Side-chain replacements in a nanobody against Cro protein

The target was Cro protein: MSYGLEWQPQGVRNTLATNNIETVAELARFLGVGSSTVYDAFDRNWAGRATPTLIDAMCQKFGIPMSQIVVEPMTKARPKQIRARRAVTVV

The starting nanobody, numbered sequentially along its chain, was: QVQLVESGGGLVQSGDSLRLSCTASGRTSDIDLMGWYRQAPGKRRELVADIRKDGKANYADSVKGRFTISRDNTKDTVYLQMNSLKPEDTAVYYCNAERILLGVDYWGKGTQVTVSS

The two are predicted to dock like this:
């Protein structure tokens, strides 16, 4: 299982609409990132992944919490490795 | 709304060239990606090439080195220069335009390209 952040599409769209951003160029300029960064994240059914740098820029520039624009993947693994660490720390 | 009008298709012989054009009209300021797909009889529609508003292009492997996509943002027009045409390039070619941040795309009616041997 891998951990990764995925866009929350309705949250992103709402944020963009509230800030009157419609195009890749507008978003890139507003965030201060290159247009390729925005294209890579959102083209073709938003196949890209939310990267830490882009998430940070969006949260800072729009003044929003991360939870508005990304969904944390569910982890199906119980915290076995964390519990094993706690079990190991038992003497 | 956005309308896409293709032109430039036709019947040519193997080894010939054709140039396709597609002009977008309507609300076009937020079209971030334009390109060409094709569909041959009995096959699924496949990407041929697309081009971003900043000019970066992407090509299907089957057309690399033979086809060149270009875009004139002042005319909202995308071009596909098709060189060294082969019978397997025979298909209906469809123009596509996408508003990337909305996940919405638009399609032309298509133009027939037929390459005889």
């Amino acid at each position: 299982m891998s951990y990764g952040l995925e866009w929350q599409p309705q949250g992103v769209r709402n944020t963009l609409a509230t800030n009157n951003i419609e195009t890749v160029a507008e978003l890139a300029r507003f965030l201060g990132v290159g247009s390729s960064t925005v294209y890579d994240a959102f083209d073709r059914n938003w196949a890209g992944r939310a990267t830490p740098t882009l998430i940070d820029a969006m949260c800072q520039k729009f003044g929003i919490p991360m939870s508005q624009i990304v969904v944390e993947p569910m982890t199906k693994a119980r915290p076995k490795q964390i519990r094993a660490r706690r079990a190991v720390t038992v003497v | 709304q956005v309308q896409l009008v293709e032109s430039g298709g036709g019947l040519v012989q193997s080894g010939d060239s054709l140039r396709l054009s597609c002009t977008a009209s309507g609300r076009t300021s937020d079209i971030d990606l334009m390109g060409w797909y094709r569909q041959a009889p009995g096959k699924r529609r496949e990407l041929v090439a697309d081009i971003r508003k900043d000019g970066k292009a992407n090509y299907a492997d089957s057309v690399k080195g033979r086809f060149t996509i270009s875009r004139d943002n002042t005319k909202d027009t995308v071009y596909l220069q098709m060189n060294s045409l082969k019978p397997e390039d025979t298909a209906v070619y469809y123009c596509n335009a996408e508003r990337i941040l909305l996940g919405v795309d638009y399609w032309g009616k298509g133009t027939q390209v037929t390459v005889s041997s």

All structures and effects described here were computed rather than measured, and they remain unverified predictions.

The first step was R52T, in the binder's CDR2, where R52 hydrogen-bonded to target S36 and lay against target Y39. The replacement was expected to weaken binding, so the starting design remained the incumbent, the best design so far. T52 still touched Y39 but lost the hydrogen bond, and the pose shifted: binder K56 formed a salt bridge with target D40, while binder I100 left target D43. Threonine was probably too short to stand in for arginine.

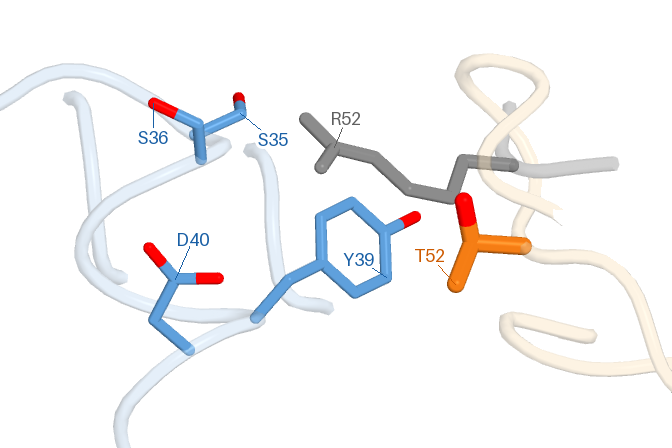
R52T, with the old side chain in gray, the new one in orange, and target S35, S36, Y39 and D40 in blue. In every panel, a dashed line is a polar contact in that particular model; the text goes by what most predictions agree on, which may be fewer bonds.

The second step, L33I, changed a CDR1 leucine that only grazed target R44. Predicted binding stayed put, and the incumbent was kept. I33 brushed target Y39 instead, and such marginal contacts may explain why the two isomers served about equally.

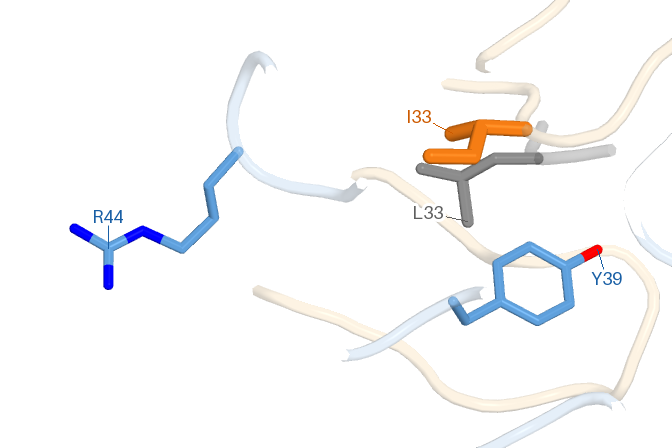
L33I beside target Y39 and R44.

R52H returned to the binder arginine that met target S36 and Y39. In the calculation it appeared to compromise binding, and it was set aside. The variant could not be placed reliably, so its contacts were unknown. Histidine, shorter and mostly uncharged, may have lacked the reach or bonding geometry of arginine.

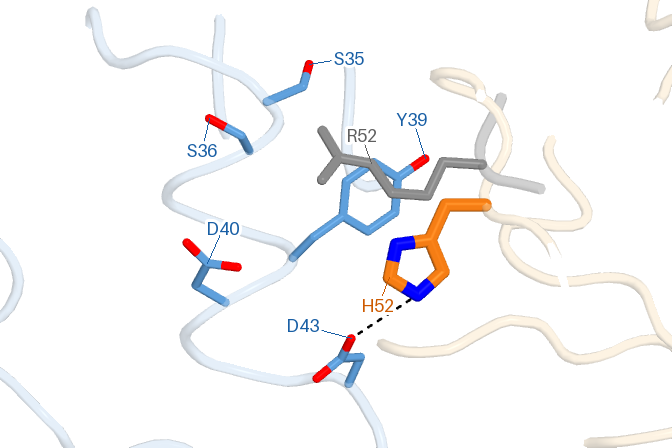
R52H with target S35, S36, Y39, D40 and D43.

R52I put a branched hydrocarbon in place of the same arginine, next to target S36 and Y39. With it, the modelled binder plausibly bound worse, and the incumbent stood. No dependable pose emerged. Isoleucine can lie against an aromatic ring, but its side chain cannot hydrogen-bond, which may have been the cost.

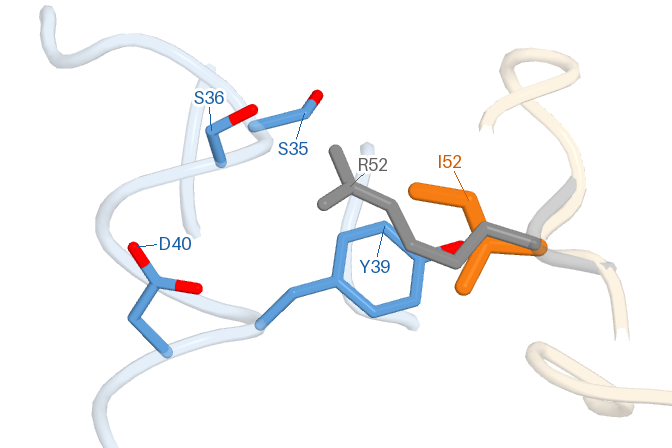
R52I laid onto the incumbent's pose, near target S35, S36, Y39 and D40.

The next step was D32H in CDR1. Binder D32 hydrogen-bonded to the backbone of target V24, rested against V24 and Y39, and used its own backbone to bond to Y39. In the model, binding moved sharply downward, and the replacement was dropped. There was no trustworthy pose to inspect, but a bulky ring would plausibly fit poorly where a small carboxylate had met the target's main chain.

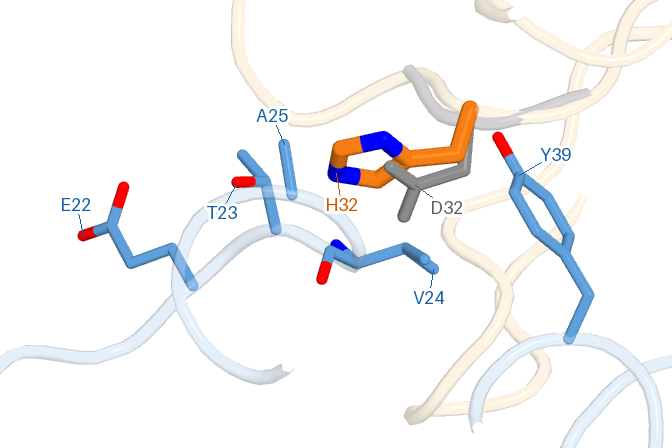
D32H laid onto the incumbent's pose, near target E22, T23, V24, A25 and Y39.

I100K altered CDR3, where binder I100 sat against target V24, Y39, F42 and D43 and made a backbone hydrogen bond to target W46. It was expected to weaken binding greatly and was not kept. The model found no convincing placement. The likely difficulty was burying a charged amine among largely nonpolar side chains, which offer little in return for the water it must shed.

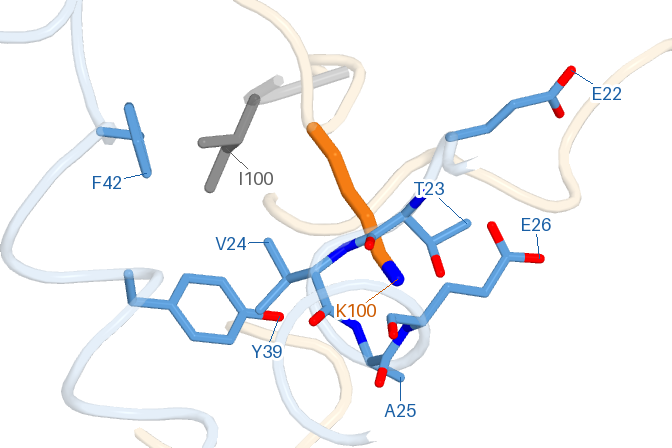
I100K laid onto the incumbent's pose, with target residues including V24, Y39 and F42.

D32N exchanged the binder aspartate at target V24 and Y39 for its neutral amide. Predicted binding went down, leaving the incumbent in place. N32 still touched both residues but made neither hydrogen bond. Binder L33 gained contact with target R44, while binder R27 lost its salt bridge to target E22 and binder K53 its backbone bond to Y39. Since the shape was nearly unchanged, the result suggested that the carboxylate itself mattered, perhaps also steadying the surrounding contacts.

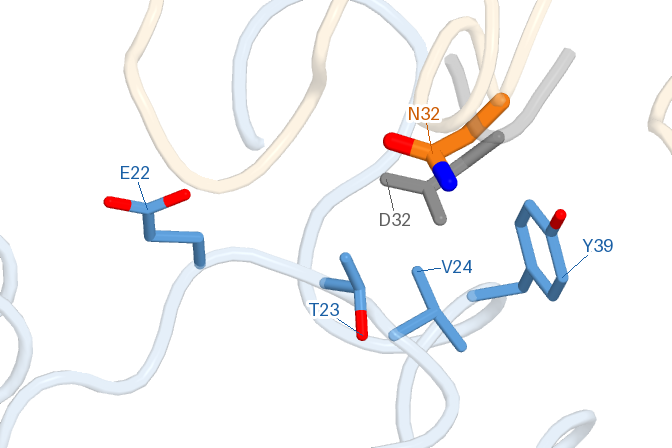
D32N with target E22, T23, V24 and Y39.

I100L moved the branch point of the binder side chain lying on target V24, Y39, F42 and D43. In the calculation it appeared neutral, and I100 was retained. L100 touched the same residues and preserved the backbone bond to target W46. This patch seemed to care more about hydrophobic character than exact branching.

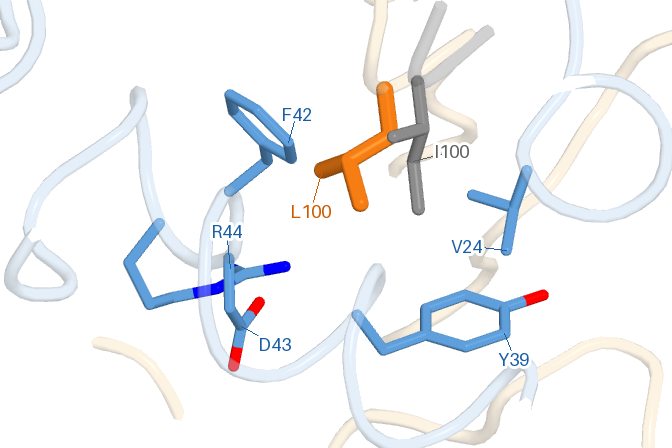
I100L, with the old binder laid onto the new pose, near target V24, Y39, F42, D43 and R44.

L101G removed the neighboring CDR3 side chain, which nestled among target L16, E22, T23, V24, L27 and F42. With glycine there, the modelled binder plausibly bound far worse, and the replacement was discarded. Its pose was uncertain. Glycine would presumably leave a largely hydrophobic pocket empty and also make the loop more flexible.

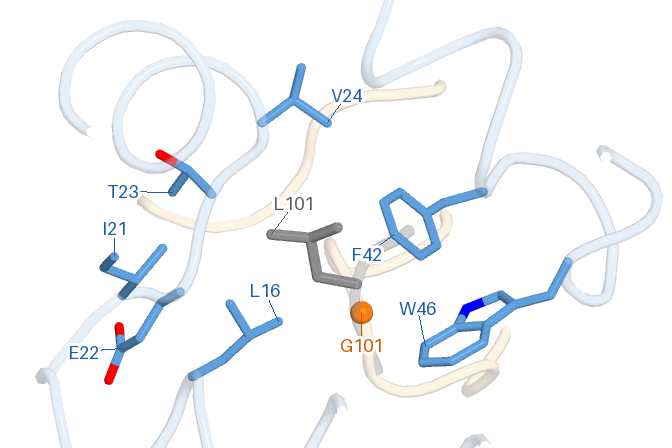
L101G laid onto the incumbent's pose, with target residues including L16, V24 and F42.

D32T placed a small hydroxyl-bearing residue where binder D32 bonded to target V24 and Y39. Relative to the incumbent, modelled binding moved downward, so D32 stayed. No reliable structure was obtained, but polarity alone seemed an inadequate substitute for the carboxylate.

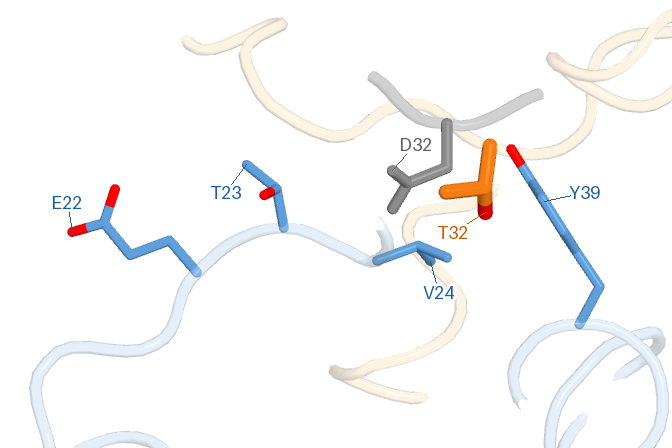
D32T with target E22, T23, V24 and Y39.

D32V made that position nonpolar, where the aspartate had both touched target V24 and bonded to its backbone. This was expected to weaken binding severely, and the incumbent remained. The variant had no well-defined pose. Valine's side chain cannot accept a hydrogen bond, so it might have covered a polar backbone group without giving it a partner.

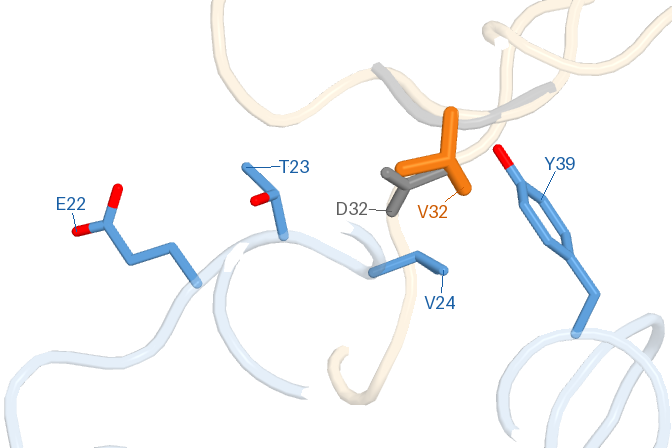
D32V laid onto the incumbent's pose, near target E22, T23, V24 and Y39.

R52K substituted another long, positive side chain for the binder arginine at target S36 and Y39. Predicted binding went down steeply, and arginine was kept. The model could not position this variant with confidence. Charge alone was apparently insufficient, and all the replacements at this position were consistent with a need for arginine's flat, hydrogen-bonding guanidinium group. Why lysine fared worst was unexplained.

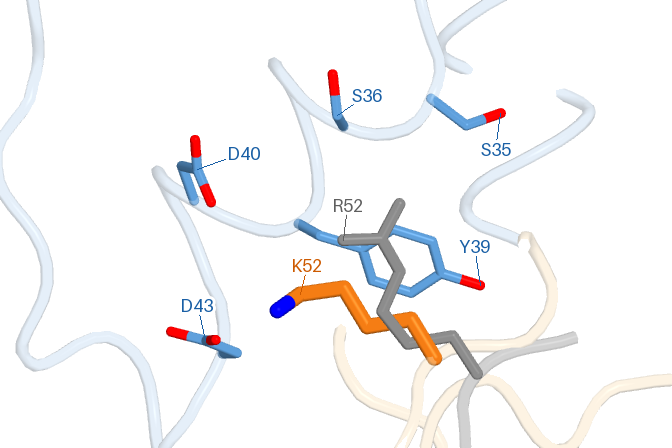
R52K with target S35, S36, Y39, D40 and D43.

L101I reshaped the binder leucine held among target L16, E22, T23, V24, L27 and F42. In the calculation it appeared to compromise binding, and it was not adopted. I101 kept the other contacts but no longer reached L27. Branching nearer the backbone probably left the pocket less well filled.

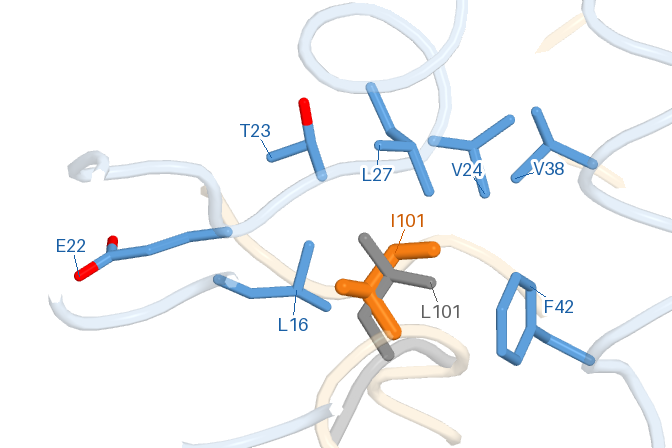
L101I with target residues including L16, V24, L27 and F42.

R99N replaced a CDR3 arginine that had no consistent contact with the target. With asparagine in place, the modelled binder plausibly bound better, and this variant became the incumbent. N99 hydrogen-bonded to the backbone of target E22, and the backbone of binder L101 bonded to target R13, although binder R27 lost its salt bridge to E22. A compact amide seemed better suited to the nearby main chain than a long, mobile arginine.

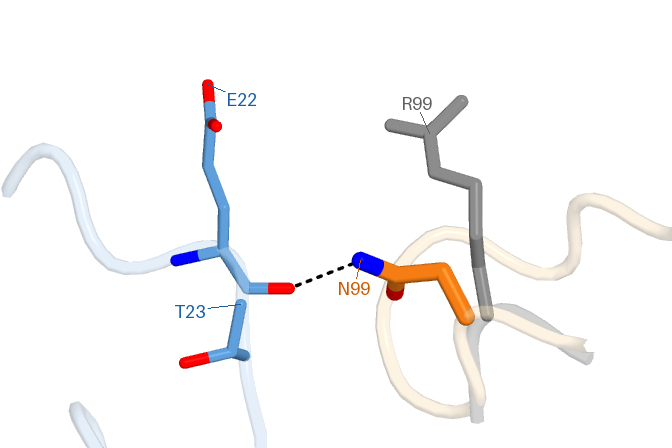
R99N beside target E22 and T23.

G103Q, made on the design carrying N99, added a side chain where a CDR3 glycine had only skimmed target R13. Modelled binding moved upward, and the replacement was carried forward. Q103 hydrogen-bonded to target R13 and N45 and leaned on target W46. Elsewhere, binder D32 gained contact with target T23 and binder D54 bonded to target S35, while binder L101 lost its backbone bond to R13 and binder L102 its contact with target E22. Glutamine probably helped by spanning a gap to partners that glycine could not engage.

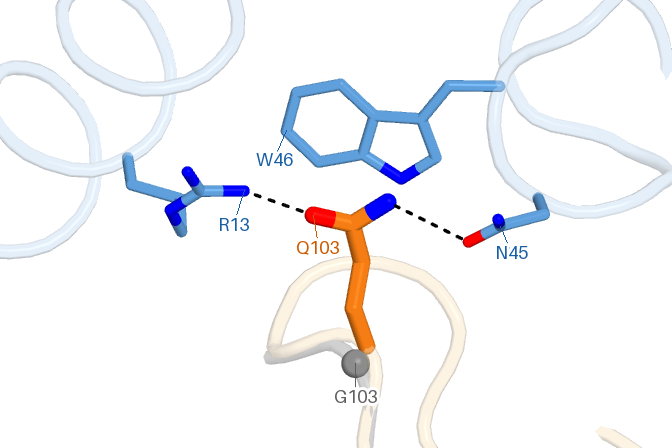
G103Q with target R13, N45 and W46.

D30L was made in CDR1 of the design carrying N99 and Q103, where binder D30 lay close to the likewise negative target E22. It was expected to improve binding, and the variant became the incumbent. L30 rested against E22. Both relief of charge repulsion and the new packing may have contributed, and this step could not separate them.

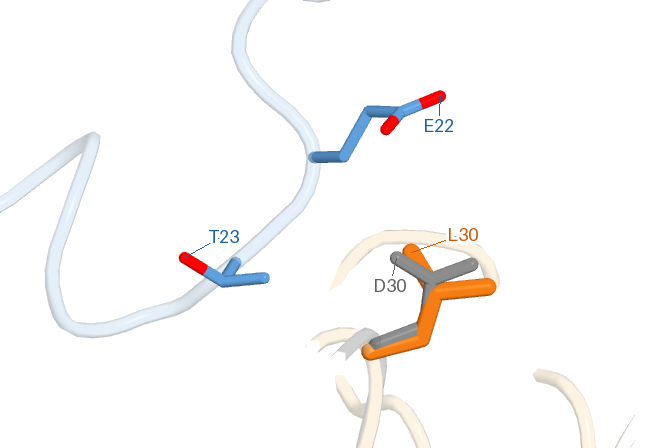
D30L beside target E22 and T23.

I100V shortened the binder side chain that now lay on target V24, Y39 and F42, with its backbone bonded to target W46. Predicted binding stayed about where it was, so the incumbent kept I100. V100 held the backbone bond and the contacts with V24 and F42 but lost Y39, and binder L101 drew away from V24. The remaining hydrophobic contact was apparently enough.

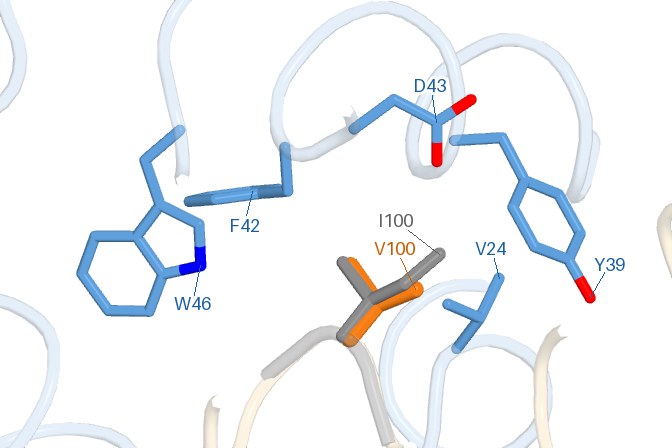
I100V with target V24, Y39, F42, D43 and W46.

The best design overall carried D30L, R99N and G103Q. It had a confidently modelled interface and was predicted to bind far better than the start.

Its sequence was: QVQLVESGGGLVQSGDSLRLSCTASGRTSLIDLMGWYRQAPGKRRELVADIRKDGKANYADSVKGRFTISRDNTKDTVYLQMNSLKPEDTAVYYCNAENILLQVDYWGKGTQVTVSS

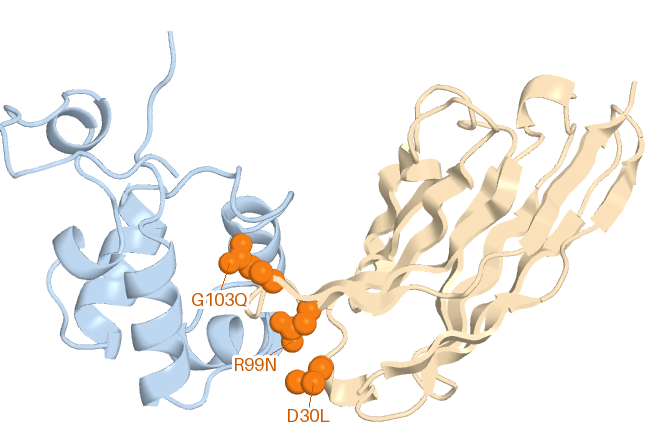
The whole final complex, with the target in pale blue, the binder in pale orange, and the side chains that differ from the start as orange spheres.

Taken together, the predictions favored a binder with a hydrophobic pair in CDR3 and specific polar contacts around it. Binder position 101 did best with leucine, which reached target L27 in the pocket shared with L16, V24 and F42. Position 100 accepted isoleucine, leucine or valine against target V24 and F42. Position 32 preferred aspartate, bonded to the backbone of target V24, over every alternative tried. Position 52 likewise preferred arginine, which lay on target Y39 and, in the final design, formed a salt bridge with target D40 in place of its earlier bond to S36.

The predicted gains came from positions that had been idle or poorly matched: a short amide at binder position 99 for the backbone of target E22, a longer amide at 103 for target R13, N45 and W46, and leucine at 30 beside E22. The final model also held salt bridges from binder R27 to target E22 and from binder D50 to target R44, though neither binder residue was varied. The predictions argued against a negative charge at binder position 30, lysine at 100, and removing or rebranching the side chain at 101. They also disfavored seemingly conservative replacements at the polar anchors, namely asparagine at 32 and lysine at 52.